The target is a putative lyase from Methanobrevibacter woesei, or possibly one domain of it. The site spans several strands and adjoining loops and offers both charged and hydrophobic side chains. The binder is a nanobody, numbered sequentially along its chain. All structures and binding outcomes here are computed predictions, not measurements.

Target sequence: METIIYSTLQFNIMNIRYTTIIVNDMEESVNFYKEVFGFEVEKELNMPDKQIKFLTGENGSGVELIKEEDTEIGLNAIAVSVDDVEKAIEEIKSKIPTVEVQIVDVPNGKLGFVSDPNGVTIAISQK

Starting nanobody: QVQLVESGGGVVQPGRSLRLSCAASGSLSIFKLIGWYRQAPGKQRELVASIRNSDGKTNYADSVKGRFTISRDNSKNTMYLQMNSLKPEDTAVYYCYARLDRKYTLLPAEYNSYWGQGTQVTVSS

Computed backbone of the complex, before any changes:
């Protein structure tokens, strides 16, 4: 009668929410995702040093486009949303005990950052 | 987290000089870019001067070229902005800025930049 314990360990539901891409030209990139995939701009963040636009399809997932000078163009990060960030980090550490994790405190909780085997940043955020 | 603290702002007459300082809570070597932005009343925050860490290349806004000089002292984790021949148009809040080098952080671009609280510079007779 221990099956329930193992089932709950597998139910930390994780979804890819955004793929973060550094773009060369914001307008051109936005038009590409809108025209080719029917994404729409969900929100924008205009910071003094960079421009950020989130584009999503009807299922609510999509891309985070960032225009930032002097930064490598292309894949920057993959954002994974989870039910509980601290528990997700504990599970990652149990599977990969040597993993390095970087934590950022935000107004609504914590963000976790790890690297995949290829050097891609995986952002772990609260659903 | 890195903290940046500015000092050296104030009120000065046109033609005078000020030197701004920005102390970082950690090593400057982890940054790809360090510099200064400013925001005048009713305007957007704009880049004033920067240093690229990899080669020491400096960049200046056209409005300050020849008058302002950015520098750093890595042993003190401090950057400076020497502002000469100040004009009323230089009146603004000046912000210290640092952007992390990707090779020293897992943080994605959305979270890779740090800002000071700002220091007021007012140029008026």
């Amino acid at each position: 009668m221990e099956t329930i314990i193992y089932s709950t360990l597998q139910f930390n539901i994780m979804n890819i929410r955004y793929t973060t891409i550094i773009v060369n030209d914001m307008e051109e990139s936005v038009n590409f995702y809108k025209e080719v995939f029917g994404f729409e701009v969900e929100k924008e963040l205009n910071m003094p040093d960079k421009q950020i636009k989130f584009l999503t399809g009807e299922n609510g997932s999509g891309v985070e486009l960032i225009k930032e000078e002097d930064t490598e163009i292309g894949l920057n990060a993959i954002a994974v949303s989870v039910d509980d960030v601290e528990k997700a980090i504990e599970e990652i550490k149990s599977k990969i005990p040597t993993v390095e994790v970087q934590i950022v405190d935000v107004p609504n909780g914590k963000l976790g950052f790890v690297s995949d085997p290829n050097g891609v940043t995986i952002a772990i955020s609260q659903k | 987290q890195v903290q940046l603290v500015e000092s050296g702002g104030g009120v000065v007459q046109p033609g005078r000089s000020l030197r701004l300082s920005c102390a970082a809570s950690g090593s400057l070597s982890i940054f790809k870019l360090i510099g200064w932005y400013r925001q005048a009343p009713g305007k957007q925050r704009e880049l004033v001067a920067s240093i690229r860490n990899s080669d020491g290349k400096t960049n200046y806004a056209d409005s300050v070229k020849g008058r302002f000089t950015i520098s750093r002292d890595n042993s003190k984790n401090t950057m400076y902005l020497q502002m000469n021949s100040l004009k009323p148009e230089d009146t603004a809040v000046y912000y210290c800025y640092a952007r992390l080098d990707r090779k020293y952080t897992l943080l994605p671009a959305e979270y890779n930049s740090y800002w000071g609280q700002g220091t007021q510079v007012t140029v008026s007779s």

Each step modifies the parent, the best design so far, and is compared with it. Substitutions are always in the binder and lie in CDR3 unless stated otherwise.

Step 1 is Y97→W + R99→F + R102→L. In the parent, Y97 hydrogen-bonds to target D49, R99 pairs with target E68 and bonds to the backbone of E69 and D70, and R102 bonds to the backbone of target N76. Predicted affinity falls sharply, and no reliable pose emerges. The replacements probably cannot sustain this polar network.

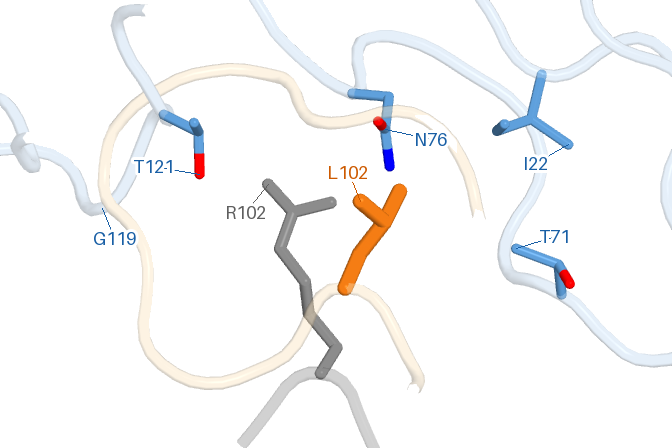
R102→L near target I22, T71 and N76, overlaid on the parent's pose, with the old side chain gray, the new one orange and target residues blue. Only one of the repeated predictions is pictured each time, with dashes for its possible hydrogen bonds; a bond that most other predictions lack is treated as absent in the text.

Step 2, R102→Q + A109→K, alters the same arginine and an alanine that rests on target I66 and bonds through its backbone to K50 and N76. Predicted affinity falls. Binder Q102 only grazes target N76. K109 gains a salt bridge to target E68 but loses its N76 bond, and binder N112 lets go of E68. The long lysine may displace existing interactions as it makes its own.

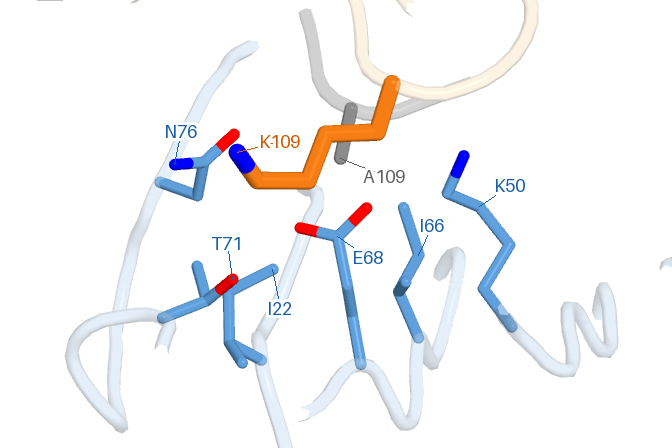
A109→K with target I22, K50, I66, E68 and N76.

Step 3 tests Y97→F + N112→F. Y97 bonds to target D49, and N112 to target K50 and E68. A large fall in predicted affinity follows, with no dependable pose. Phenylalanine lacks hydrogen-bonding groups, so these charged residues are probably left without partners.

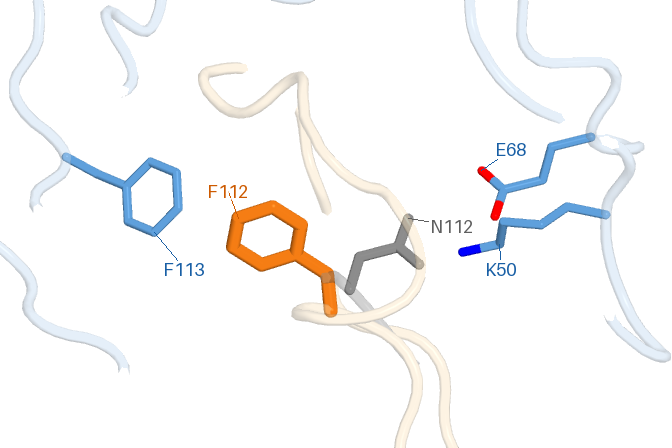
N112→F beside target K50, E68 and F113, overlaid on the parent's pose.

In step 4, Y111→H + S113→I, the tyrosine lies against target L111 and F113, and the serine bonds to target D49 and K50. Predicted affinity falls steeply, and the binder's placement is uncertain. Histidine offers less hydrophobic surface and isoleucine has no hydroxyl, so either could be responsible.

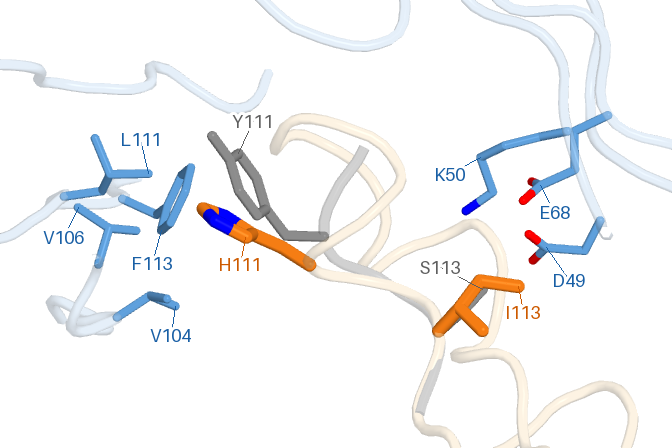
Y111→H + S113→I near target D49, K50, L111 and F113, overlaid on the parent's pose.

Step 5 combines R102→H + L107→H + S113→E. R102 contacts target N76, L107 covers target V104 and F113, and S113 bonds to target D49 and K50. Predicted affinity falls far, without a settled pose. Plausibly, histidine is too polar for the leucine's patch and glutamate is repelled by target D49.

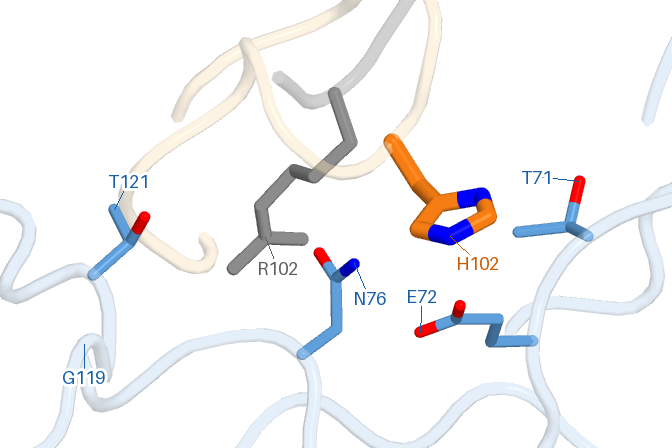
R102→H near target T71, E72 and N76, overlaid on the parent's pose.

Step 6, Y97→L + S113→T, changes two residues that hydrogen-bond to target D49, with S113 also reaching K50. The fall in predicted affinity is large, and no pose is trustworthy. Threonine keeps a hydroxyl, but its methyl may crowd the site, while leucine cannot reproduce the tyrosine's bond.

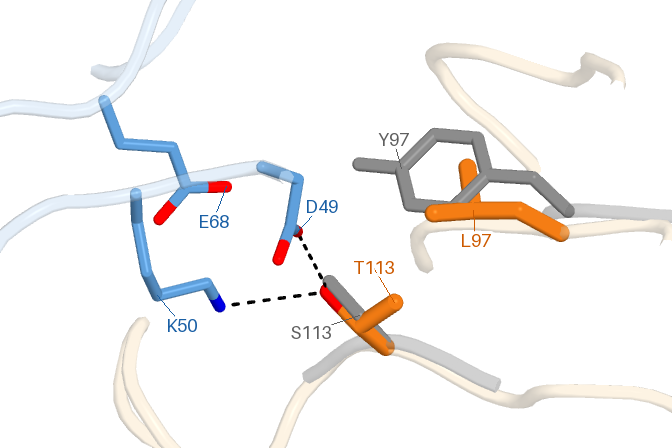
Y97→L + S113→T with target D49, K50 and E68.

Step 7 is R102→Q + L106→Y. R102 contacts target N76, while L106 lies across target E100, Q102, F113, V114 and S115. Predicted affinity rises, and this design becomes the parent. Y106 sits against target Q102, F113 and T121 and hydrogen-bonds to S115, while binder Q102 makes no lasting contact. A ring with a polar tip plausibly suits this mixed surface, although the tyrosine is not tested alone. The gain comes despite binder A109 losing its bond to target N76 in this model.

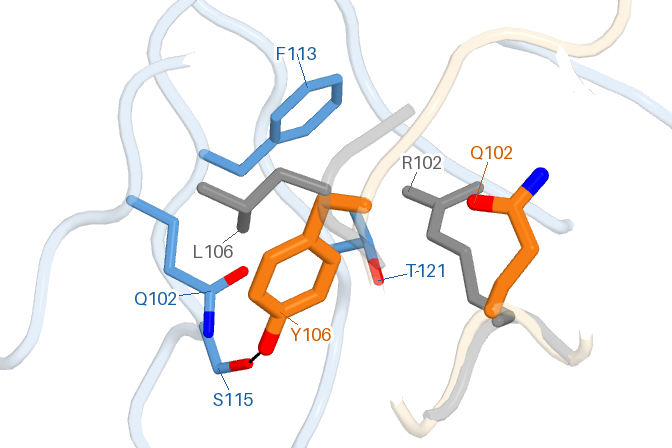
R102→Q + L106→Y with target Q102, F113, S115 and T121, the earlier binder overlaid on the new pose.

Step 8 introduces L33→I + E110→R + Y111→W. L33, in CDR1, brushes target D70. E110 rests on target I52 near the like-charged E64, and Y111 now touches target V106 and P107. Predicted affinity rises, and all three substitutions are carried forward. R110 forms a salt bridge with target E64 and lies on I52 and F54, albeit near the positive K43. W111 spreads over target V104, V106, L111 and F113, while I33 still only skims D70. Turning repulsion into attraction and enlarging the aromatic surface probably both help, though their shares cannot be separated.

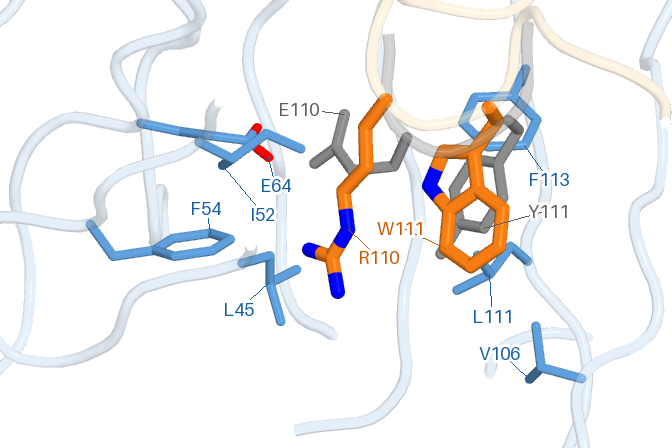
E110→R + Y111→W with target I52, F54, E64, V106, L111 and F113, the earlier binder overlaid on the new pose.

Step 9, R110→W + S113→K, replaces the partner of target E64 and the serine bonded to target D49 and K50. Predicted affinity falls heavily, leaving no credible pose. Tryptophan cannot form the salt bridge, and lysine may be too long for the serine's place or repelled by target K50.

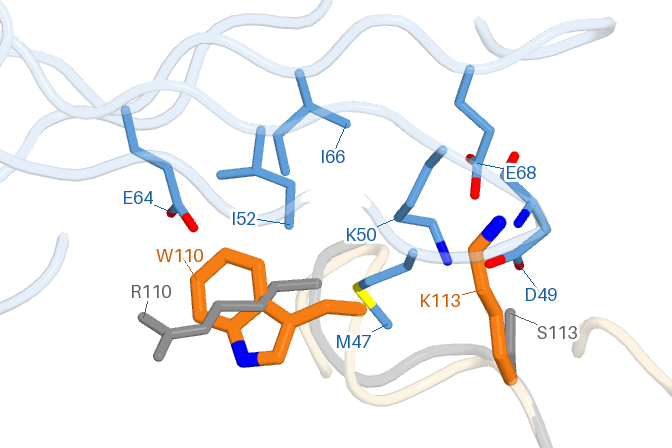
R110→W + S113→K near target D49, K50, I52 and E64, overlaid on the parent's pose.

Step 10 pairs R99→I + A109→P. R99 engages target E68, E69 and D70, and A109 contacts target K50, I66 and N76. The result is a steep fall in predicted affinity. I99 scarcely reaches target D49 and E68, and binder Y97 loses D49. P109 touches target I22 and I66 but no longer bonds to N76, consistent with proline's missing backbone NH. Binder K32 takes up a salt bridge with target E68, which apparently does not compensate.

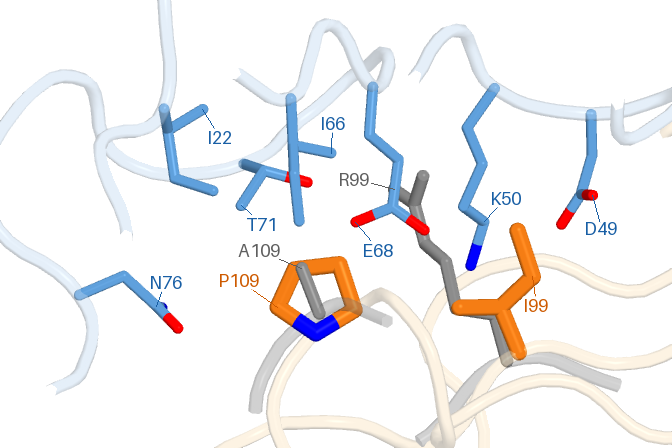
R99→I + A109→P with target I22, D49, I66, E68 and N76.

Step 11 is R99→K + Q102→Y + A109→P. R99 and A109 hold the contacts just described, and binder Q102 lightly touches target T71 and N76. Predicted affinity falls sharply. K99 keeps the salt bridge to target E68 but loses the bond to D70, Y102 finds no stable partner, and P109 again lacks the N76 bond. Binder R52 also loses its salt bridge to target D70. Preserving the charge at position 99 thus seems insufficient, at least alongside the proline.

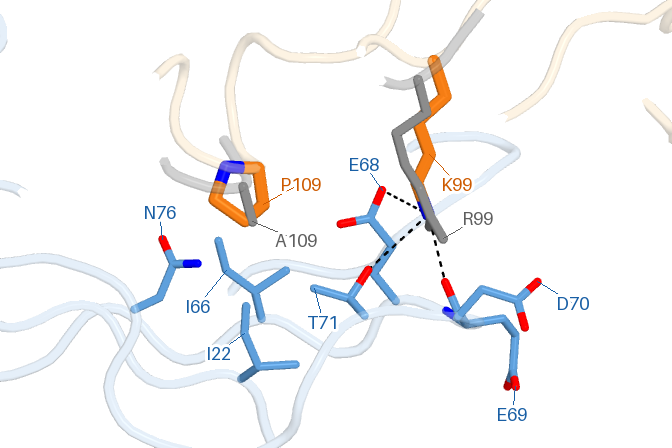
R99→K + A109→P with target I66, E68, E69, D70 and N76.

Step 12 tests Y106→D + L107→D + R110→I. Y106 and L107 cover the area around target F113, and R110 pairs with target E64. Predicted affinity falls greatly, and the binder adopts a different pose. D106 now pairs with target R17, D107 makes only glancing contacts, and I110 rests on target M47. Burying two carboxylates on a largely hydrophobic patch is probably too costly, especially with the E64 salt bridge gone.

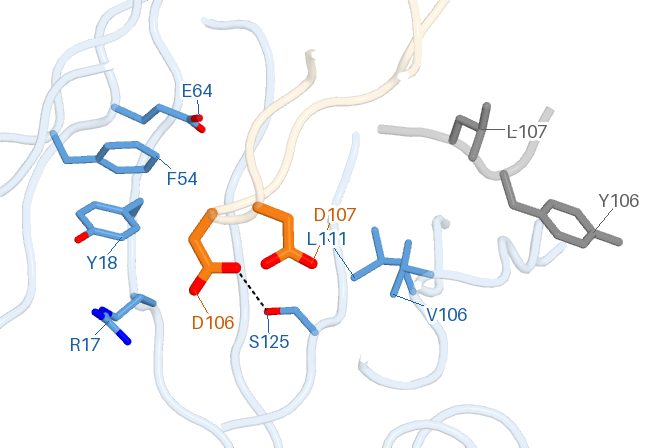
Y106→D + L107→D with target R17, Y18, E64, V106 and L111, the earlier binder overlaid on the new pose.

In step 13, S54→D + L107→V, the CDR2 serine has no persistent target contact, and the leucine lies on target V104 and F113. Predicted affinity rises, making this the parent. D54 stays clear of the target, V107 retains only F113, and binder R110 gains packing against target E64. These contacts do not readily explain the gain.

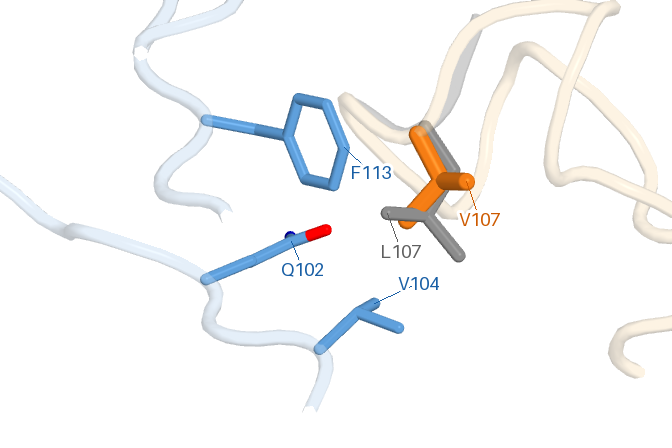
L107→V with target Q102, V104 and F113.

Step 14, R99→Y + T105→L, replaces the arginine paired with target E68 and a threonine that hydrogen-bonds to target Q102. Predicted affinity falls markedly, and the model finds no convincing pose. Losing polar anchors on separate parts of the site is the likely cause.

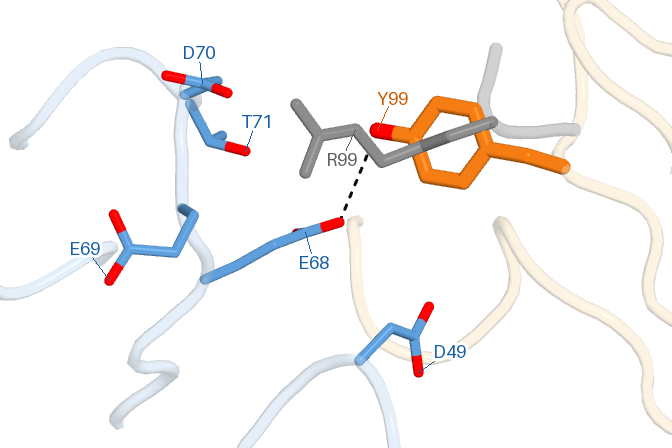
R99→Y with target D49, E68, E69 and D70.

Step 15 combines R99→K + Q102→R + Y106→P. R99 holds the target's E68 loop, and binder Q102 grazes target T71, E72 and N76. Y106 bonds to target E100, Q102 and T121 while lying across F113, V114 and S115. Predicted affinity falls. K99 preserves the arginine's polar contacts and R102 regains target N76, but P106 touches only target Q102, and binder T105 loses its hydrogen bond. The shrunken footprint at position 106 is the most plausible cause.

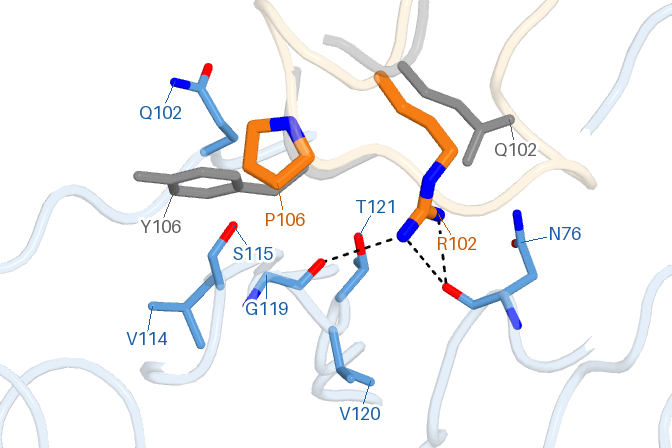
Q102→R + Y106→P with target N76, Q102, V114, S115 and T121.

Step 16 is Y97→N + P108→M + A109→S. Y97 bonds to target D49, P108 sits against target A77, F113 and T121, and A109 rests on target I66. Predicted affinity falls by a wide margin. N97 hardly reaches D49, M108 trades T121 for T20, and S109 adds hydrogen bonds to target E68 and N76 but leaves I66. The new bonds apparently cannot offset the lost contacts, and removing the proline may loosen the loop.

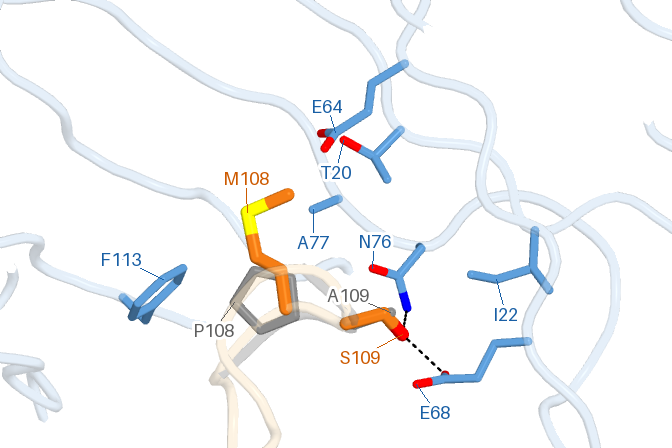
P108→M + A109→S with target T20, E68, N76, A77 and F113.

Step 17 tests I33→L + T105→H + A109→P. I33, in CDR1, now rests on target D70, T105 bonds to target Q102, and A109 contacts target K50, I66 and N76. There is a large fall in predicted affinity. L33 loses contact, H105 touches Q102 without bonding, and P109 lacks the N76 bond. Binder Y106 shifts from target E100 and Q102 toward N76, suggesting a distorted loop. Every design with P109 fares poorly, although proline is never the only change.

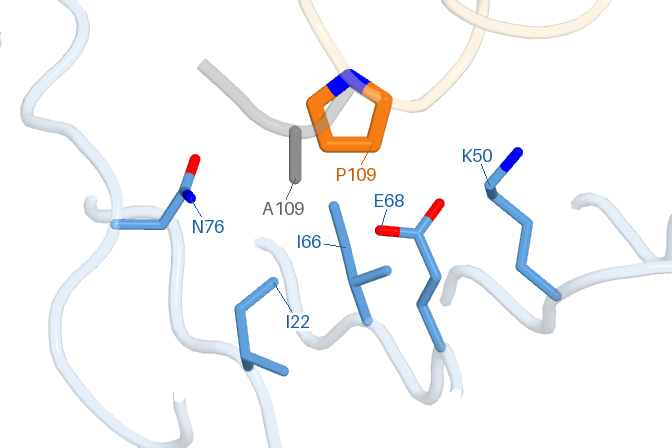
A109→P with target I22, K50, I66, E68 and N76.

The best design is that of step 13, carrying L33→I + S54→D + R102→Q + L106→Y + L107→V + E110→R + Y111→W. Its predicted affinity is far above that of the starting nanobody, and its interface is modelled with confidence.

Final sequence: QVQLVESGGGVVQPGRSLRLSCAASGSLSIFKIIGWYRQAPGKQRELVASIRNDDGKTNYADSVKGRFTISRDNSKNTMYLQMNSLKPEDTAVYYCYARLDQKYTYVPARWNSYWGQGTQVTVSS

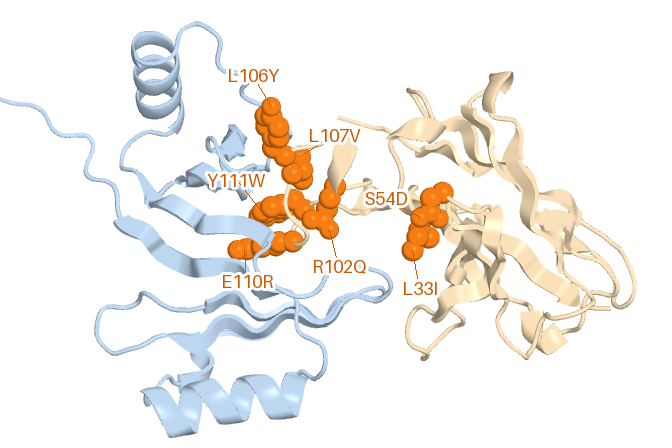
The final complex, with the target pale blue, the binder pale orange and side chains that differ from the start shown as orange spheres.

The predictions favor a binder whose CDR3 serves two kinds of surface, though no substitution is tested alone. On the charged side, they favor keeping binder Y97 and a small S113 at target D49, N112 at target K50 and E68, and R99 at the target's E68 loop. Framework Y37, R45 and W115 flank this region at target P48. Around target F113, they favor tyrosine at binder position 106, valine at 107, proline at 108 and tryptophan at 111, with T105 bonding to target Q102. Alanine is preferred at 109, and arginine at 110, where its charge complements target E64. Arginine at binder position 102 appears dispensable. The predictions disfavor hydrophobic replacements for the polar anchors, acidic residues on the hydrophobic patch, anything larger than serine at 113, and proline at 106 or 109.